# Single-residue swaps in a nanobody against an HTH HARE-type domain-containing protein

The target was an HTH HARE-type domain-containing protein from the Terrabacteria group.

Target sequence: MTVDDWVLEAVQLAGANGATVRDVQRRIDERHYEELAIDTIEASLATLLISERVTEQDGRWTFVRKTTKEDALKRLFGDA

Starting nanobody, numbered sequentially along the chain: EVQLVESGGGVVQPGGSLRLSCAASGFTVSRKTMYWYRQAAGIERELIASITVSGIIAYVDSVKGRFTISRDNSENTMYLQMNSLRAEDTGLYYCAASNPSRRRLGGDYVLYWGQGTLVTVSS

Here is the predicted structure of the unmutated complex.
Amino acid sequence: MTVDDWVLEAVQLAGANGATVRDVQRRIDERHYEELAIDTIEASLATLLISERVTEQDGRWTFVRKTTKEDALKRLFGDA
Amino acid sequence: EVQLVESGGGVVQPGGSLRLSCAASGFTVSRKTMYWYRQAAGIERELIASITVSGIIAYVDSVKGRFTISRDNSENTMYLQMNSLRAEDTGLYYCAASNPSRRRLGGDYVLYWGQGTLVTVSS
């Protein structure tokens, strides 16, 4: 498993409330016994963001469901 | 009401440069995660660049080193500086902004969208 896999898992487990970067660090430490540097986690979040696996609002990261996103985009643009 | 209006598209030669603008109204550009997408003919719209509220910037590999996303709060505008343009960069470019959750399923990925600006890279 890669760092990106661990970060994604931590964000998924946070659910709809989302996770801060420090929440992600704590969850990875608890589950995988590794205290990753904040910079490492932020780099991973950037990778996951551009892959549309996560999104961010006000410092909280949430999981993105790609199938649902595509359906929602079709509905929004179909009305326009 | 949230609105996004793209501008700056045009026709350029390979190796050329363009700067796209995304003028926002109804919100402050620094208060939402913002995105650039592009769509080539016959292909699904793809995310190519993003900038978060906290300032984390991400690009897809195909544009890294050539494209730069930025924002200017005083003009309430996001930019995409595109250098070293290639034929495969041809497409309709959209800006997008995160939408506060009004979805029935929290975590759903719904965006506000602009109308798009056309970029054509041809010799």

All structures and outcomes below were computed, and none was measured in an assay.

## Design 1: Y109L

For the Y109L variant, predicted binding grew stronger, and it became the incumbent. Leucine at this CDR3 position rested against target T55 and V64, as tyrosine had, while binder G107 gained a backbone-to-backbone hydrogen bond with target R65. The smaller hydrophobic side chain may have let the loop settle closer.

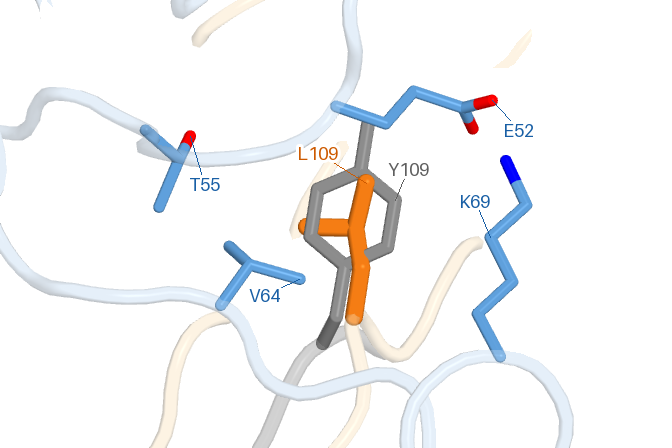
Y109L, with the old side chain in gray, the new one in orange, and target E52, T55, V64 and K69 in blue. Dashes in these pictures mark polar contacts in a single prediction; only those that persist from model to model count as bonds in the text.

## Design 2: S50Y

Against the target, the S50Y form was predicted to perform far worse than the incumbent. Binder S50, in CDR2, had lain against L49 on a target helix. The tyrosine variant could not be placed reliably, plausibly because its ring needed more room than the site offered.

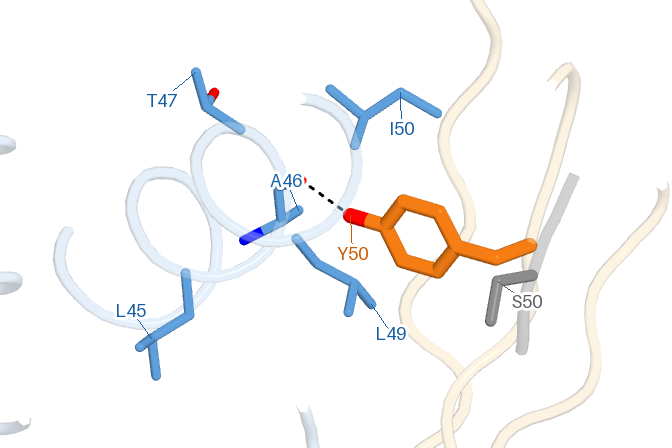
S50Y beside target A46, L49 and I50.

## Design 3: V53H

V53H left predicted affinity about as it was and was not carried forward. Valine and histidine at this CDR2 position both contacted target E56 and hydrogen-bonded to it through their backbone. A main-chain bond can survive a change of side chain, which may explain the tolerance.

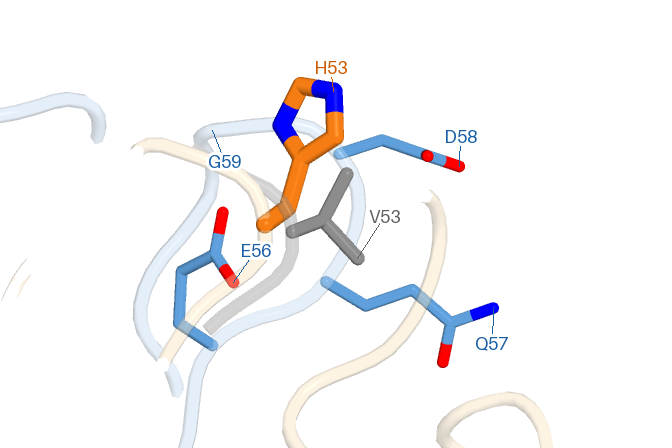
V53H near target E56, Q57, D58 and G59.

## Design 4: S50V

S50V probably impaired binding severely, according to the prediction, and was dropped. No dependable model showed what became of the serine's contact with target L49. Valine might seem a natural partner for leucine, but even its short, branched side chain may have been too bulky here.

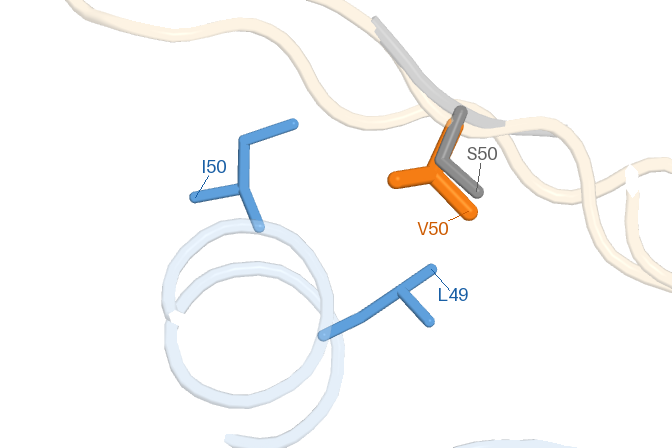
S50V overlaid on the earlier design's pose, with target L49 and I50.

## Design 5: A58G

The A58G mutant was classed as strongly affinity-reducing in the computation. Binder A58, in CDR2, had nestled against A46 and I50 of the target helix, whereas the variant's position was uncertain. Removing the methyl group may have left a hydrophobic gap or loosened the backbone.

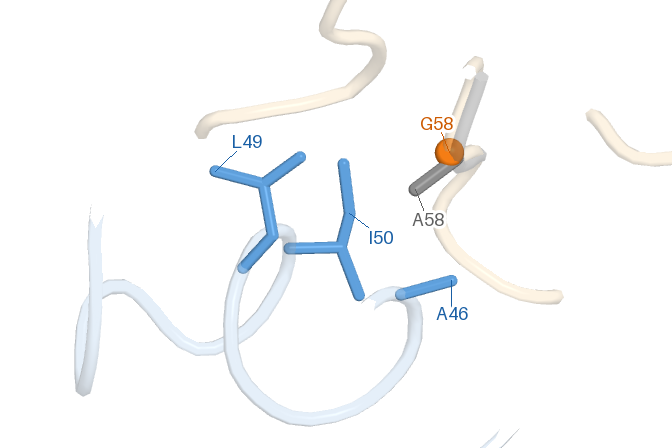
A58G superimposed on the earlier pose, with target A46, L49 and I50.

## Design 6: T52F

For the T52F variant, modelled binding strength fell sharply, so the incumbent stood. The CDR2 threonine had fitted against E56 and W61 in the target's strands. With phenylalanine no trustworthy arrangement emerged, suggesting that a ring crowded this spot more than it profited from the neighbouring tryptophan.

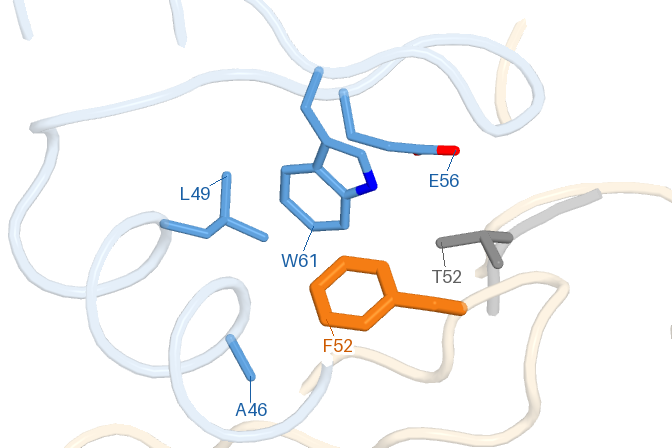
T52F among target A46, L49, E56 and W61.

## Design 7: S50F

The S50F form performed far worse than the incumbent in the prediction. Serine's contact with target L49 gave way to an ill-defined complex. Phenylalanine fared as poorly as tyrosine, so the tyrosine hydroxyl was unlikely to have been the problem, and added bulk remained a likely cause.

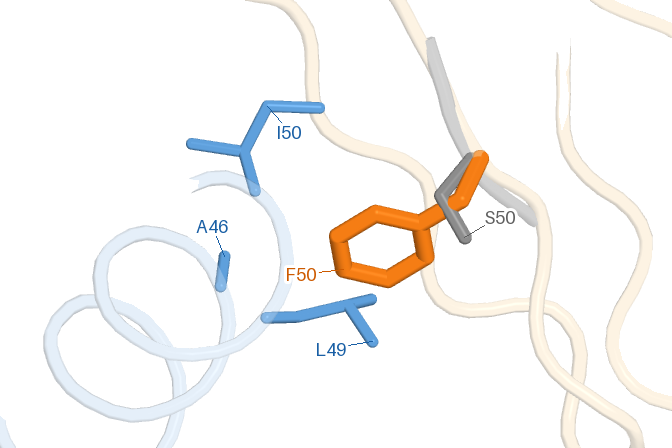
S50F laid onto the earlier pose, with target A46, L49 and I50.

## Design 8: L109T

L109T weakened predicted affinity, and leucine was retained. Binder L109 had covered target T55 and V64, but the threonine's contacts could not be assigned with confidence. Being shorter and more polar, it presumably offered that patch less nonpolar surface.

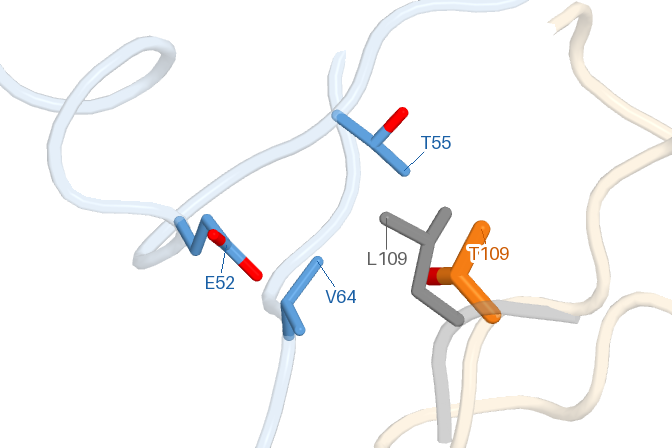
L109T with target E52, T55 and V64.

## Design 9: Y35Q

Y35Q was expected to impair binding greatly and was set aside. Binder Y35, in CDR1, had hydrogen-bonded to target T55, and the variant found no convincing placement. Glutamine can also form hydrogen bonds, but it probably lacked the reach and rigidity of the ring.

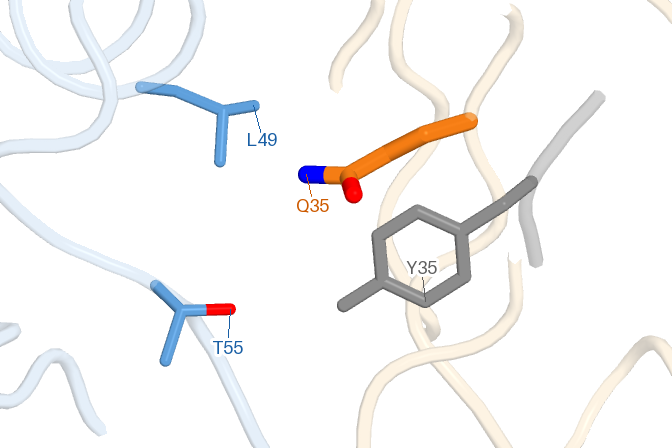
Y35Q near target L49 and T55.

## Design 10: T33G

Computation classed the T33G mutant as affinity-reducing, and threonine stayed. This CDR1 residue had formed a hydrogen bond to the backbone of target E56. The variant's geometry was unresolved, but glycine has no hydroxyl to supply such a bond, which may account for the loss.

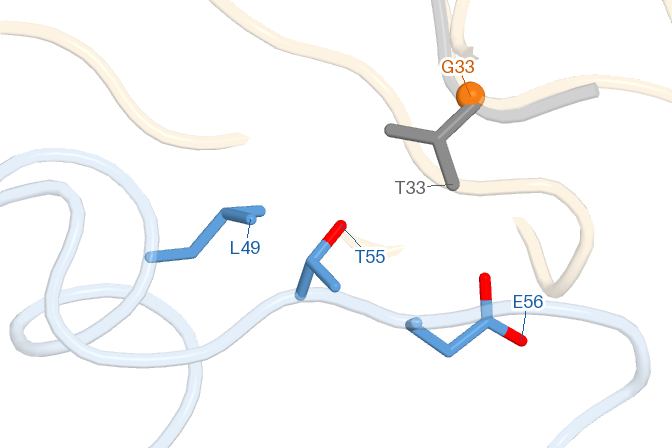
T33G beside target L49, T55 and E56.

## Design 11: A58M

For the A58M variant, predicted binding strength dropped steeply. Alanine had fitted against target A46 and I50, while methionine yielded no reliable complex. Since glycine had also fared badly, the site appeared to need a methyl group and to have room for little more.

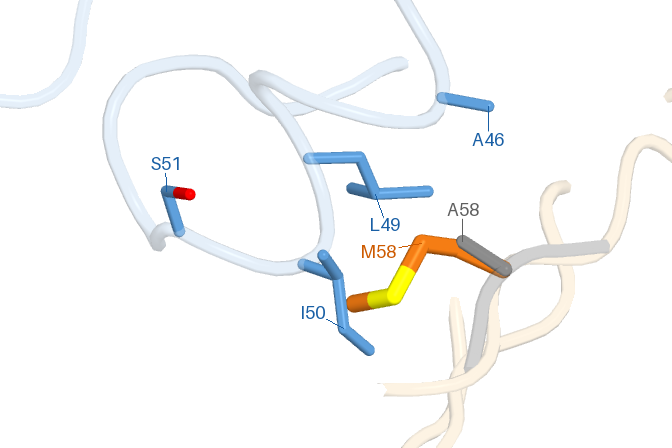
A58M overlaid on the earlier pose, with target A46, L49, I50 and S51.

## Design 12: G106Q

Against the target, the G106Q form was computed to do far worse than the incumbent. Binder G106, in CDR3, had only grazed target F63 and R65, and the variant could not be positioned confidently. Such slight contacts did not explain the result, although the loop may have depended on glycine's flexibility.

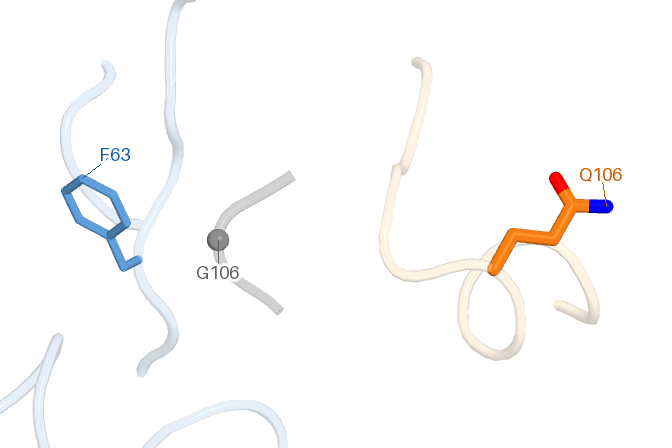
G106Q superimposed on the earlier pose, with target F63.

## Design 13: S98D

S98D improved predicted affinity and joined Y109L in the incumbent. Before the swap, this CDR3 serine had only brushed target T55, and aspartate made similarly light contact with target T55, E56 and Q57. Elsewhere, the backbone of binder S54 gained a hydrogen bond to target E56, so the benefit may have come indirectly from a small shift in seating.

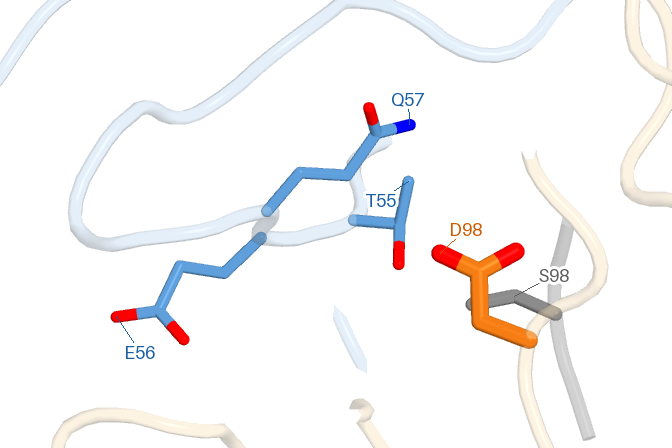
S98D alongside target T55, E56 and Q57.

## Design 14: S54D

S54D was predicted to impair binding severely and was not kept. Binder S54, in CDR2, had hydrogen-bonded to target E56 through both backbone and side chain. The variant had no well-defined pose, but replacing a hydroxyl donor with a carboxylate would be expected to repel the glutamate.

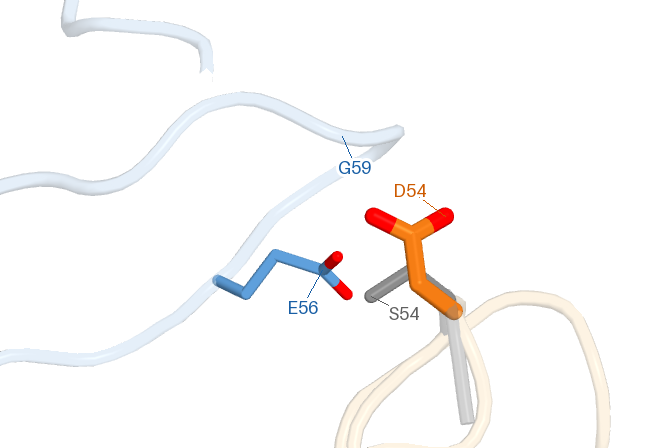
S54D laid onto the earlier pose, with target E56 and G59.

## Design 15: S50D

The S50D mutant was computed to be strongly affinity-reducing. Like the earlier replacements of the serine facing target L49, it gave no credible bound arrangement. Aspartate is also larger than serine, and burying its charge against a leucine may have added to the cost.

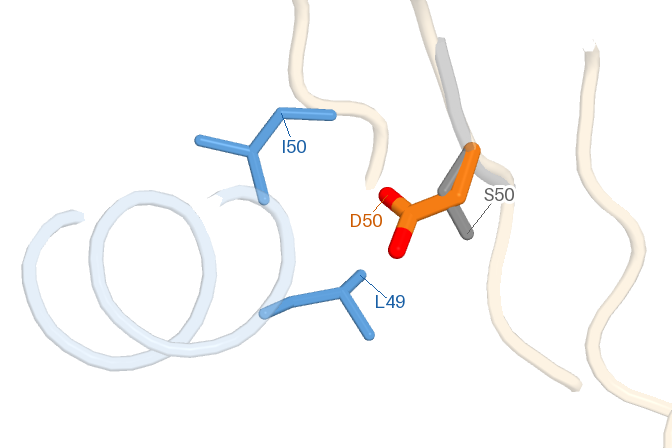
S50D overlaid on the earlier pose, with target L49 and I50.

## Design 16: D108Y

For the D108Y variant, predicted binding strengthened, and the swap entered the incumbent alongside S98D and Y109L. The CDR3 aspartate had merely skimmed target V64, R65 and K66. Tyrosine hydrogen-bonded to target R65 and D71 and lay against both, as well as target K66, T67 and R75.

Binder R103 lost its hydrogen bond to target T62, but the new contacts apparently outweighed this. A tyrosine ring can rest on the aliphatic stems of lysine and arginine while its hydroxyl reaches polar partners, which likely suited this junction of loop and helix.

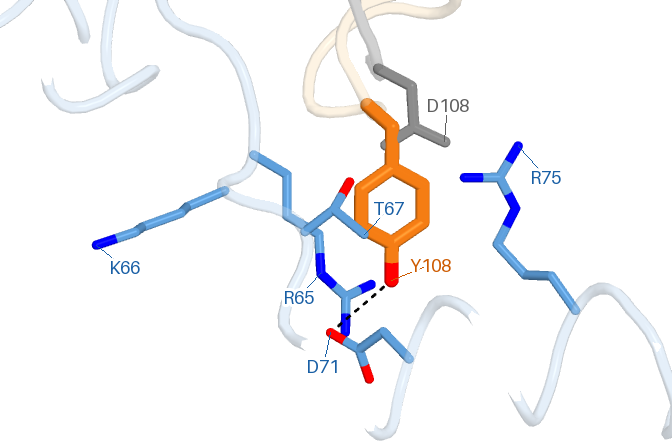
D108Y among target R65, K66, T67, D71 and R75.

## Design 17: L109D

The L109D form performed far worse than the incumbent in the modelling. Leucine had rested on target T55, whereas aspartate made only glancing contact with target T67 and R75. Binder Y108 also lost its hydrogen bond to target R65 and its packing against target K66.

New hydrogen bonds from binder T52 to target E56 and from binder D98 to target T55 did not compensate. The leucine therefore seemed to help hold the adjacent tyrosine in place.

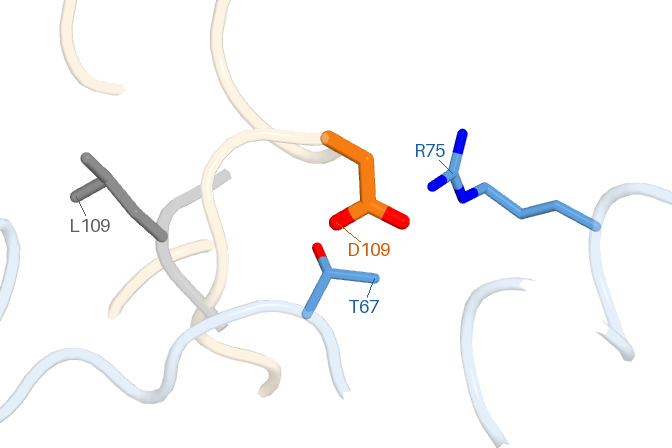
L109D with target T67 and R75, the old binder superimposed on the new pose.

## Design 18: Y59R

Y59R weakened predicted affinity and was rejected. Both tyrosine and arginine at this CDR2 position made only marginal contact with target I50, so the contacts offered no explanation.

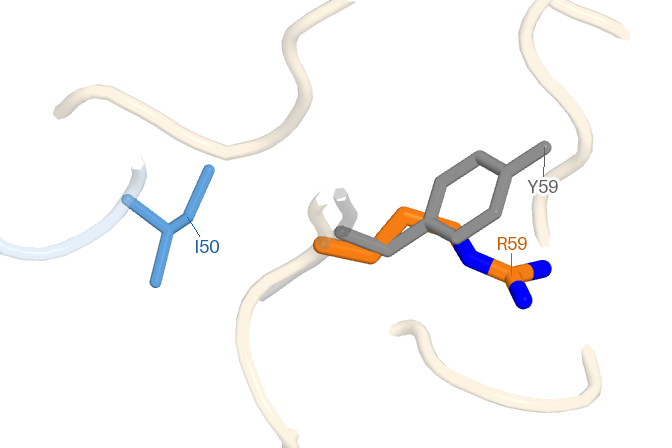
Y59R near target I50.

## Design 19: S54R

S54R probably impaired binding, judging by the prediction, and the incumbent was unchanged. Serine's hydrogen bond to target E56 was replaced by arginine packing against target G59, while binder V60 gained contact with target I50. Arginine formed no salt bridge with the glutamate. Together with S54D, this suggested that a short hydroxyl donor suited the site better than either charge.

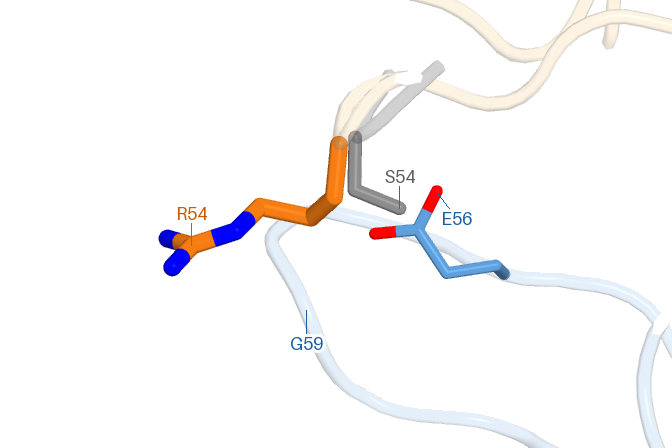
S54R beside target E56 and G59.

## Final design: S98D/D108Y/Y109L

The best design of the series carried S98D/D108Y/Y109L. It was predicted to bind far better than the starting nanobody, with moderate confidence in the modelled interface.

Final sequence: EVQLVESGGGVVQPGGSLRLSCAASGFTVSRKTMYWYRQAAGIERELIASITVSGIIAYVDSVKGRFTISRDNSENTMYLQMNSLRAEDTGLYYCAADNPSRRRLGGYLVLYWGQGTLVTVSS

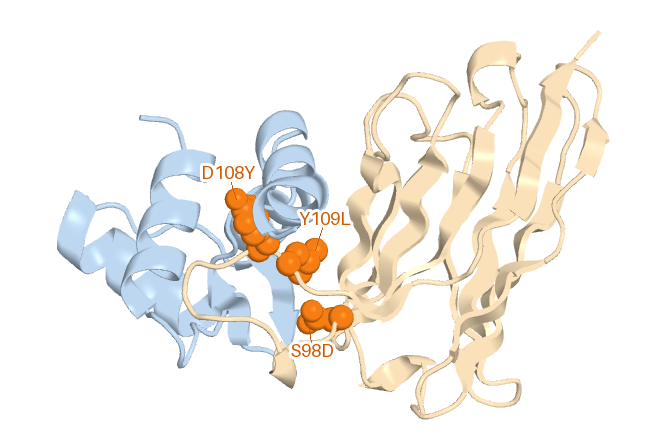
The whole final complex, with the target in pale blue, the binder in pale orange and the S98D/D108Y/Y109L side chains as orange spheres.

## What the target wants from a binder

Against the target helix bearing A46, L49 and I50, the predictions favored small, closely fitting side chains: serine at binder position 50 and alanine at 58. Nearby, threonine at binder position 52 suited target E56 and W61.

Along the target strand containing T55 and E56, they favored neutral hydroxyl groups, supplied by binder T33, Y35 and S54. Binder position 53 bonded through its backbone and accepted either valine or histidine. Aspartate was preferred to serine at 98, although its direct contacts were slight.

In CDR3, they favored tyrosine at 108, reaching the target between R65 and R75, with a hydrophobic leucine at 109 and glycine retained at 106.

The binder changes to avoid, by these predictions, were added bulk at 50, 52, 58 or 106, glycine at 33 or 58, glutamine at 35, either charge at 54, arginine at 59, and a short polar or acidic side chain at 109.